Mutations in a nanobody against an M48 family peptidase

The target was an M48 family peptidase from Planctomycetota, possibly a single domain of it: MRETIATWLGSFALDPVLRTHAVEVFTALPEPVRRDLMDDPAFVICDIAAGPDALAEVPVGLPQPGRGARSVALKRTLIRRPAAFVRWVIAHELAHAHLRNEGREPGEDPERAADALAAEWGYPRP

The starting nanobody, numbered sequentially along its chain, was: QVQLQESGGGLVQAGGSLRLSCAASGSILIIFVADWDRQAPGKQRELVATIGVMAKTRYADSVKGRFTISRDNAKNTVYLQMNSLKPEDTAVYYCNALILLRSGQLGRYWGQGTQVTVSS

Every structure and binding effect described here was predicted by computation rather than measured.

With V53T, the binder's engagement with the target was predicted to be enhanced. In the binder's CDR2 loop, Val53 had rested against the target's Ser11 and Phe12. Threonine, similar in shape but bearing a hydroxyl, kept the Phe12 contact and formed a hydrogen bond to Ser11, which probably explained the gain. This mutant became the baseline, the design on which further mutations were made.

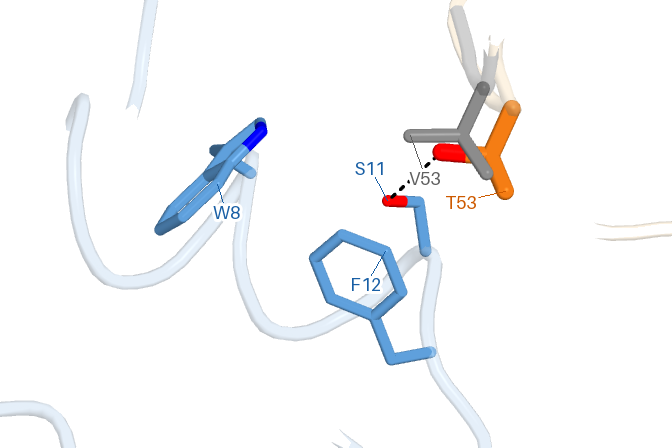
V53T near target Trp8, Ser11 and Phe12, with the old side chain gray, the new one orange and target residues blue. These views use one predicted model apiece and draw its polar contacts as dashes; the text follows the consensus of the predictions, so the two can differ.

G104S was expected to make the binder more potent at binding than the baseline. Gly104 in CDR3 had only grazed the target's Ile48 and Ala49. Serine lay against Ala49 and hydrogen-bonded to its backbone and to target Arg76, apparently reaching polar groups that glycine had left unused. The mutation joined V53T in the baseline.

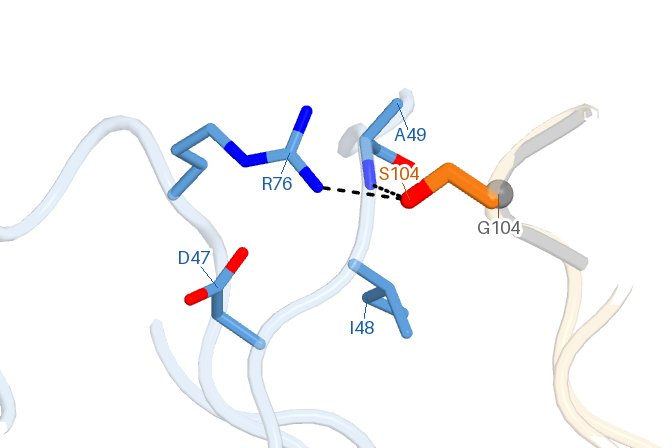
G104S near target Ile48, Ala49 and Arg76.

The Q105E mutant showed essentially no change in predicted affinity. Neither glutamine nor glutamate at this CDR3 position made lasting contact with the target, so the new charge had no evident partner. The baseline was unchanged.

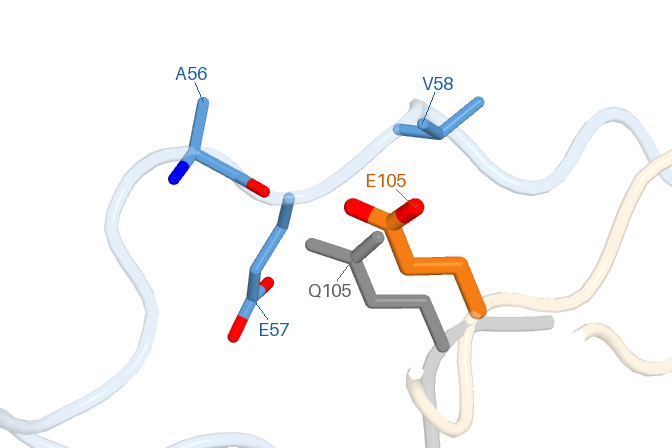
Q105E with target Ala56, Glu57 and Val58.

In the model, V33L+K56D+L98F rendered the binder far less sticky toward the target. The binder's Val33 had touched target Ala42, its Lys56 target Asp39 and Pro41, and its Leu98 target Val44. No reliable complex emerged for the mutant, which was dropped. Larger side chains may have crowded the nonpolar contacts, or the new aspartate may have repelled Asp39.

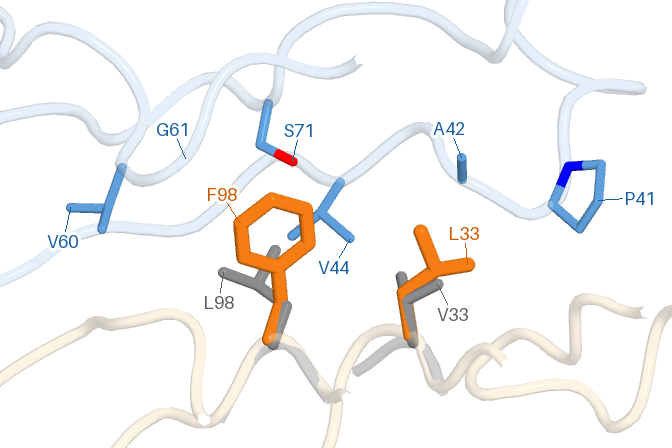
L98F and V33L laid onto the earlier pose, with target Ala42 and Val44.

The L106G change was predicted to hurt binding severely and was not kept. Leu106 in CDR3 had packed against target Cys46, and with glycine there the binder could not be placed with confidence. Loss of a hydrophobic contact and a more flexible loop were both plausible causes.

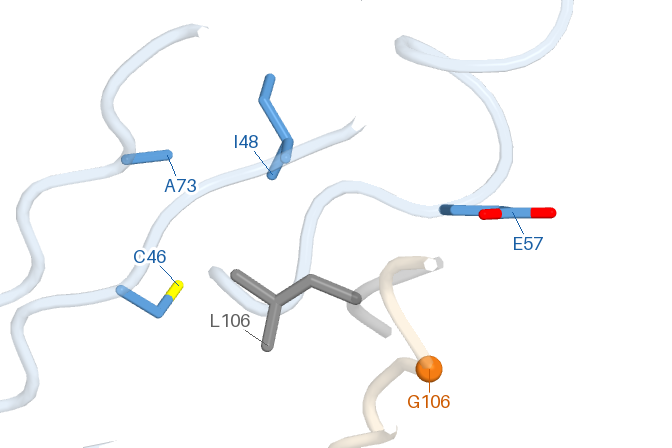
L106G near target Cys46, Ile48 and Ala73.

When the binder took on K56R+L100F+G107H, its modelled engagement was roughly preserved. Lys56 had rested on target Asp39 and Pro41; arginine kept the Pro41 contact, formed a salt bridge with Asp39 and hydrogen-bonded to the backbone of target Met38. The binder's Phe100 packed against target Ala13 and Cys46, where leucine had only skimmed the surface, while its His107 lost glycine's faint contact with target Val60. The richer contacts did not explain the flat result, and the baseline stood.

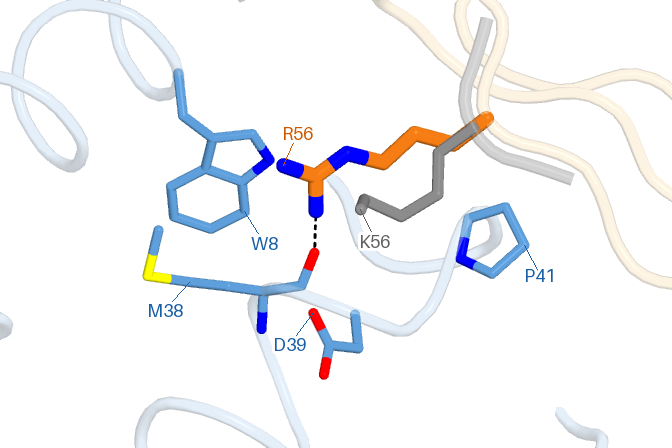
K56R near target Met38, Asp39 and Pro41.

L98M left the binder about as potent as the baseline in computed binding. Methionine retained leucine's contact with target Val44 and also reached target Ser71, while the binder's Thr53 and Leu106 gained packing on target Ser11 and Pro59, respectively. A flexible nonpolar side chain seemed an adequate substitute, but it was not adopted.

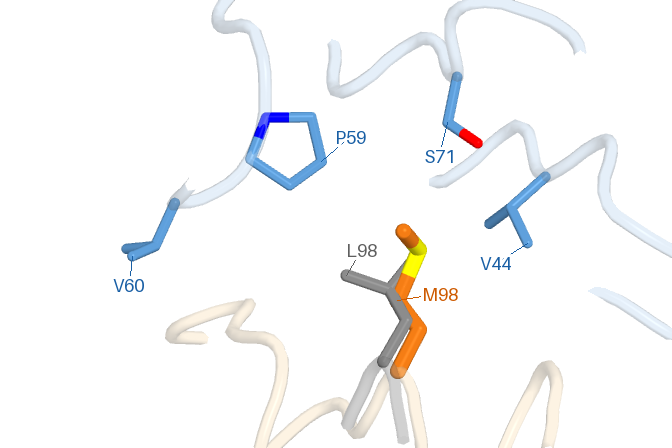
L98M near target Val44 and Ser71.

The I30V+T57E+R108S mutant showed a large loss in predicted affinity and was discarded. All three binder positions were peripheral: residue 30 lost a faint contact with target Ser11, residue 57 still grazed target Pro41, and residue 108 brushed target Pro59 instead of Val60. Elsewhere, the binder's Met54 lost its packing on target Trp8. That may have contributed, but the contacts did not readily explain so large an effect.

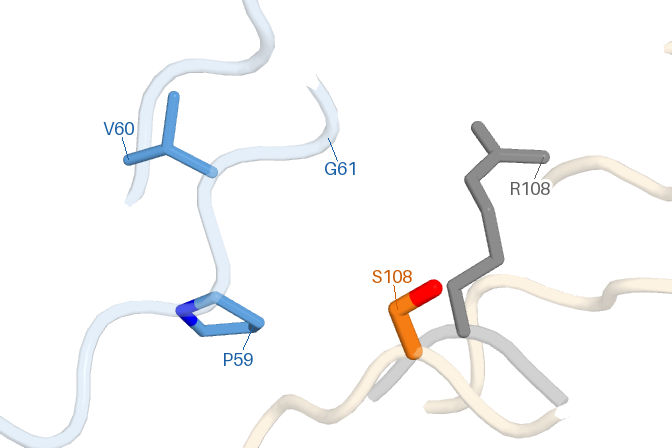
R108S near target Pro59, Val60 and Gly61.

As modelled, V33E+T53N+G107D made the binder much less sticky, and it was set aside with no dependable bound arrangement. It put charges where the binder had met the target's nonpolar Ala42 and, faintly, Val60, and it replaced the threonine bonded to target Ser11. Burying a carboxylate without a partner is generally costly, but no one mutation could be blamed.

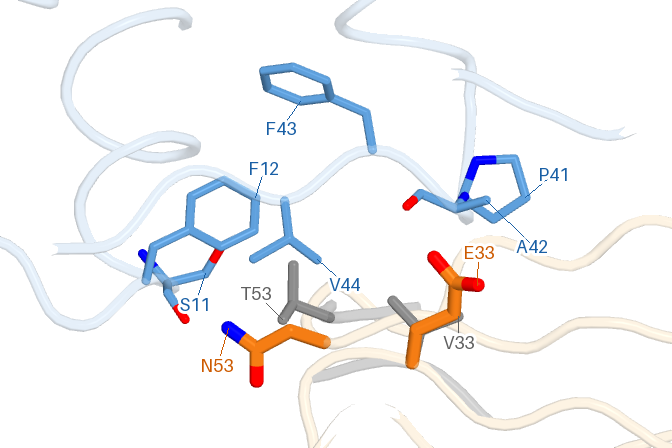
T53N and V33E laid onto the earlier pose, with target Ser11, Phe12 and Ala42.

The R58G change badly hurt predicted binding and was rejected. Arg58 in CDR2 had formed a salt bridge with target Asp40 and lain against target Pro41. Glycine offered neither charge nor packing surface, which probably explained why no convincing complex was found.

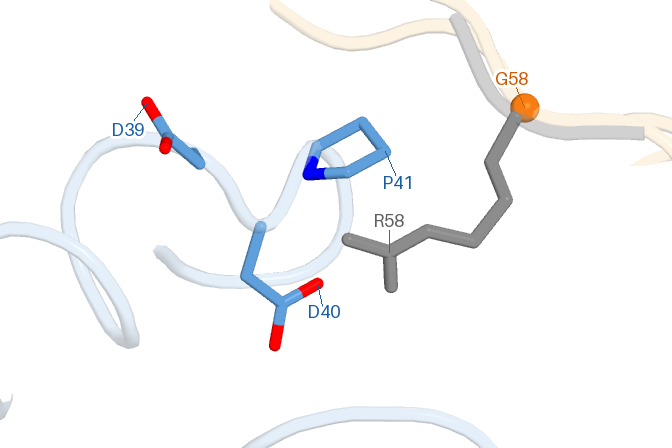
R58G laid onto the earlier pose, with target Asp39, Asp40 and Pro41.

With F32E+K56I+L100P, engagement was expected to be greatly impaired. Phe32 in CDR1 had covered the target's Phe12, Val44 and Cys46, a hydrophobic patch ill suited to glutamate. The binder also lost its lysine beside target Asp39, and proline at the lightly contacting position 100 may have distorted CDR3. The mutant's placement was uncertain, the causes could not be separated, and the baseline remained.

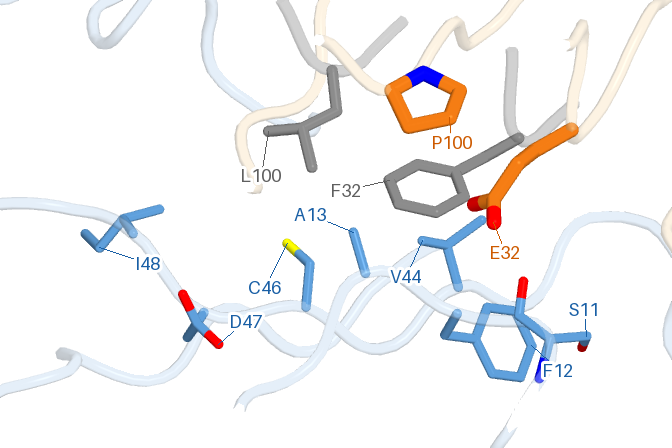
F32E and L100P with target Phe12, Val44, Cys46 and Ile48.

F32L+V33F+S103P was predicted to leave the binder far less potent at binding than the baseline. It removed the aromatic ring from the same hydrophobic patch, added bulk against target Ala42, and put proline at a CDR3 position with no steady contact. A poorer fit of CDR1 was plausible, though no trustworthy complex was available to show it. None of the mutations was kept.

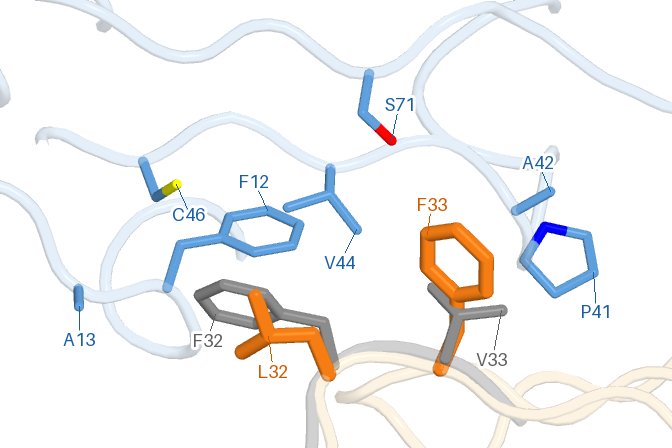
V33F and F32L laid onto the earlier pose, with target Phe12, Ala42, Val44 and Cys46.

The R58E+L106I+G107P mutant suffered a steep loss in computed affinity and was dropped without a well-defined binding mode. Glutamate replaced the arginine paired with target Asp40, presumably turning attraction into repulsion. Isoleucine's different branching against target Cys46, or the rigid proline next to it, could also have contributed.

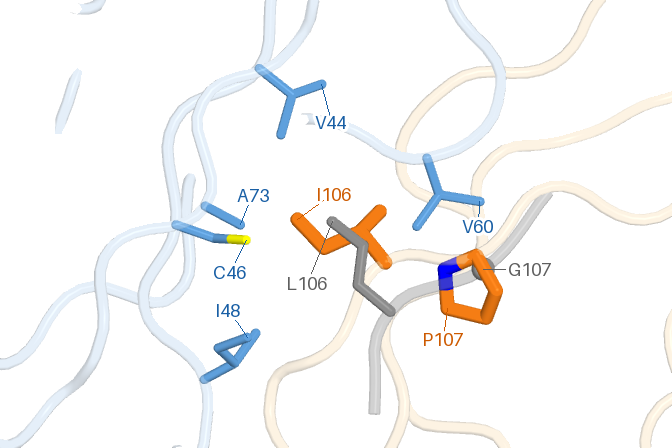
L106I and G107P laid onto the earlier pose, with target Cys46 and Val60.

In the prediction, G52L+T53N+S103T rendered the binder far less sticky and left its position on the target unresolved. The binder's Gly52 had just touched target Pro41, perhaps with no room for leucine, and asparagine may not have reproduced threonine's fit at target Ser11 and Phe12. Its Ser103 had no lasting contact to lose. The baseline was retained.

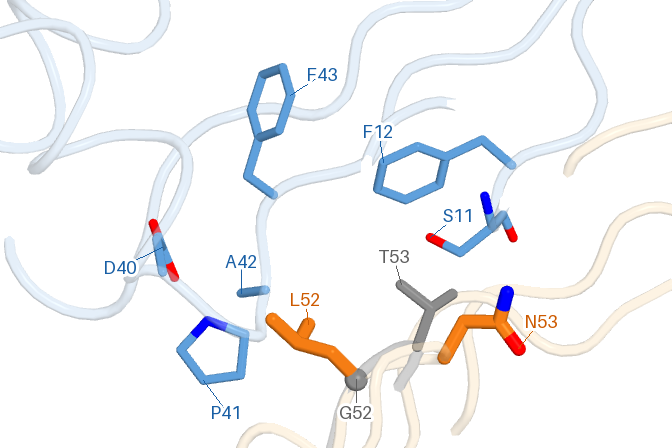
T53N and G52L laid onto the earlier pose, with target Ser11, Phe12 and Pro41.

The R58W change was computed to hurt binding greatly and was not adopted. Tryptophan settled against target Arg67, giving up arginine's salt bridge to target Asp40 and its contact with Pro41. Together with R58G, this suggested that the position needed arginine's charge and reach, which bulk could not replace.

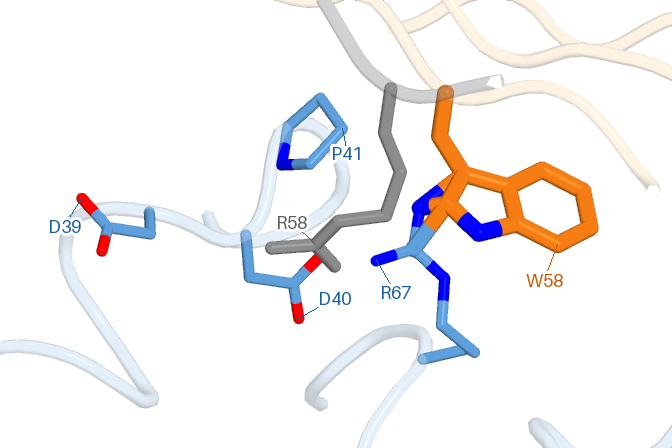
R58W with target Asp40, Pro41 and Arg67.

When the binder took on I30K+A34Y+Q105E, its predicted engagement was enhanced. Ile30 in CDR1 had scarcely reached target Ser11, whereas lysine hydrogen-bonded to that residue's backbone and packed against target Phe12. The binder's Tyr34 and Glu105, like their predecessors, made no steady contact. Its Phe32 also reached target Ala13, and its Asp35 regained a salt bridge to target Arg67 seen in the starting design. Lys30 offered the most direct explanation, and Q105E alone had been neutral, but an indirect effect of Tyr34 could not be excluded. All three mutations entered the baseline.

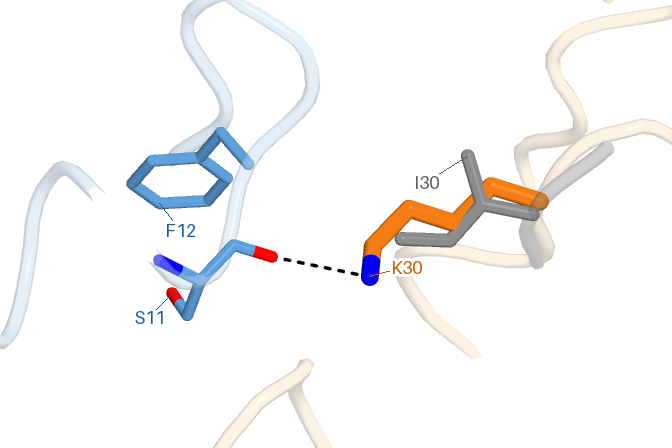
I30K near target Ser11 and Phe12.

D35G+T53N+L100I was expected to make the binder much less potent at binding than this new baseline. It removed the aspartate paired with target Arg67, replaced the threonine bonded to target Ser11, and reshaped a marginal CDR3 contact. No credible complex resulted, and the mutant was discarded. Every mutant carrying T53N had fared poorly, but always with other mutations that could have been responsible.

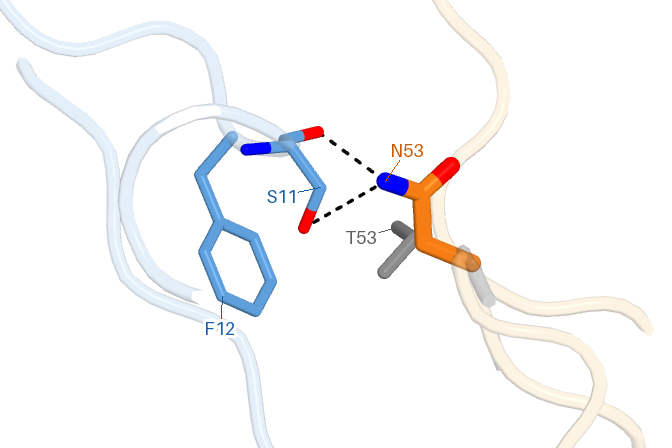
T53N with target Ser11 and Phe12.

The S104Y mutant showed no appreciable change in predicted affinity. In the baseline, Ser104 touched target Ala49 and bonded to its backbone, though the earlier bond to target Arg76 was no longer seen. Tyrosine spread across target Ile48, Ala49 and Arg76 and made a backbone-to-backbone hydrogen bond with Ala49. The hold on Ala49, common to both, may have mattered more than the added surface. Serine was retained.

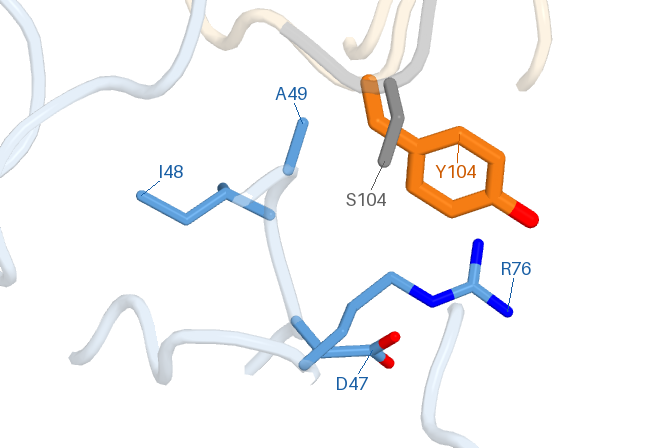
S104Y near target Ile48, Ala49 and Arg76.

The best design overall carried I30K+A34Y+V53T+G104S+Q105E. It was predicted to bind far better than the starting nanobody, and its interface was modelled with confidence.

Its sequence was: QVQLQESGGGLVQAGGSLRLSCAASGSILKIFVYDWDRQAPGKQRELVATIGTMAKTRYADSVKGRFTISRDNAKNTVYLQMNSLKPEDTAVYYCNALILLRSSELGRYWGQGTQVTVSS

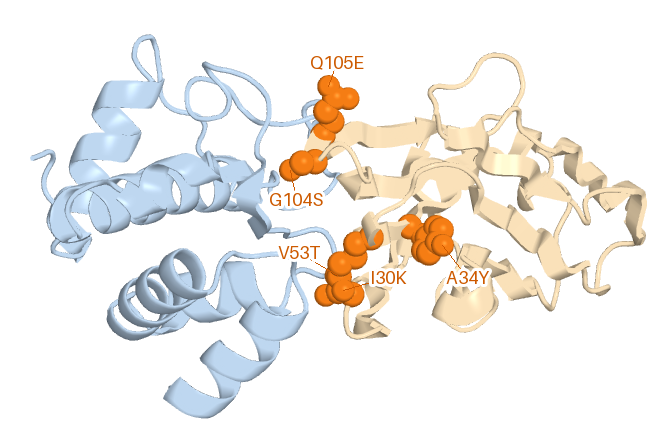
The whole final complex, with the target pale blue, the binder pale orange and the side chains that differ from the start as orange spheres.

Taken together, the predictions favored a binder that combined close nonpolar packing with well-placed charges. Its aromatic Phe32 covered the target's Phe12, Ala13, Val44 and Cys46, supported by Val33 on target Ala42, Met54 on target Trp8, leucine or methionine at position 98 on target Val44, and Leu106 on target Cys46. Its Arg58 paired with target Asp40, and its Asp35 and Asp37 with target Arg67. Single mutations made the strongest case for keeping Arg58 and Leu106; support for most of the others came from combined mutations or contacts alone.

Around these contacts, the predictions favored hydrogen bonds from the binder's Thr53 to target Ser11, from its Ser104 to the backbone of target Ala49 and, less certainly, from its Lys30 to the backbone of target Ser11. They disfavored replacing Arg58 or stripping the side chain from Leu106, and also combinations that removed the Phe32 ring, put bulk or charge at binder position 33, or included T53N. Additional contacts did not by themselves ensure stronger predicted binding.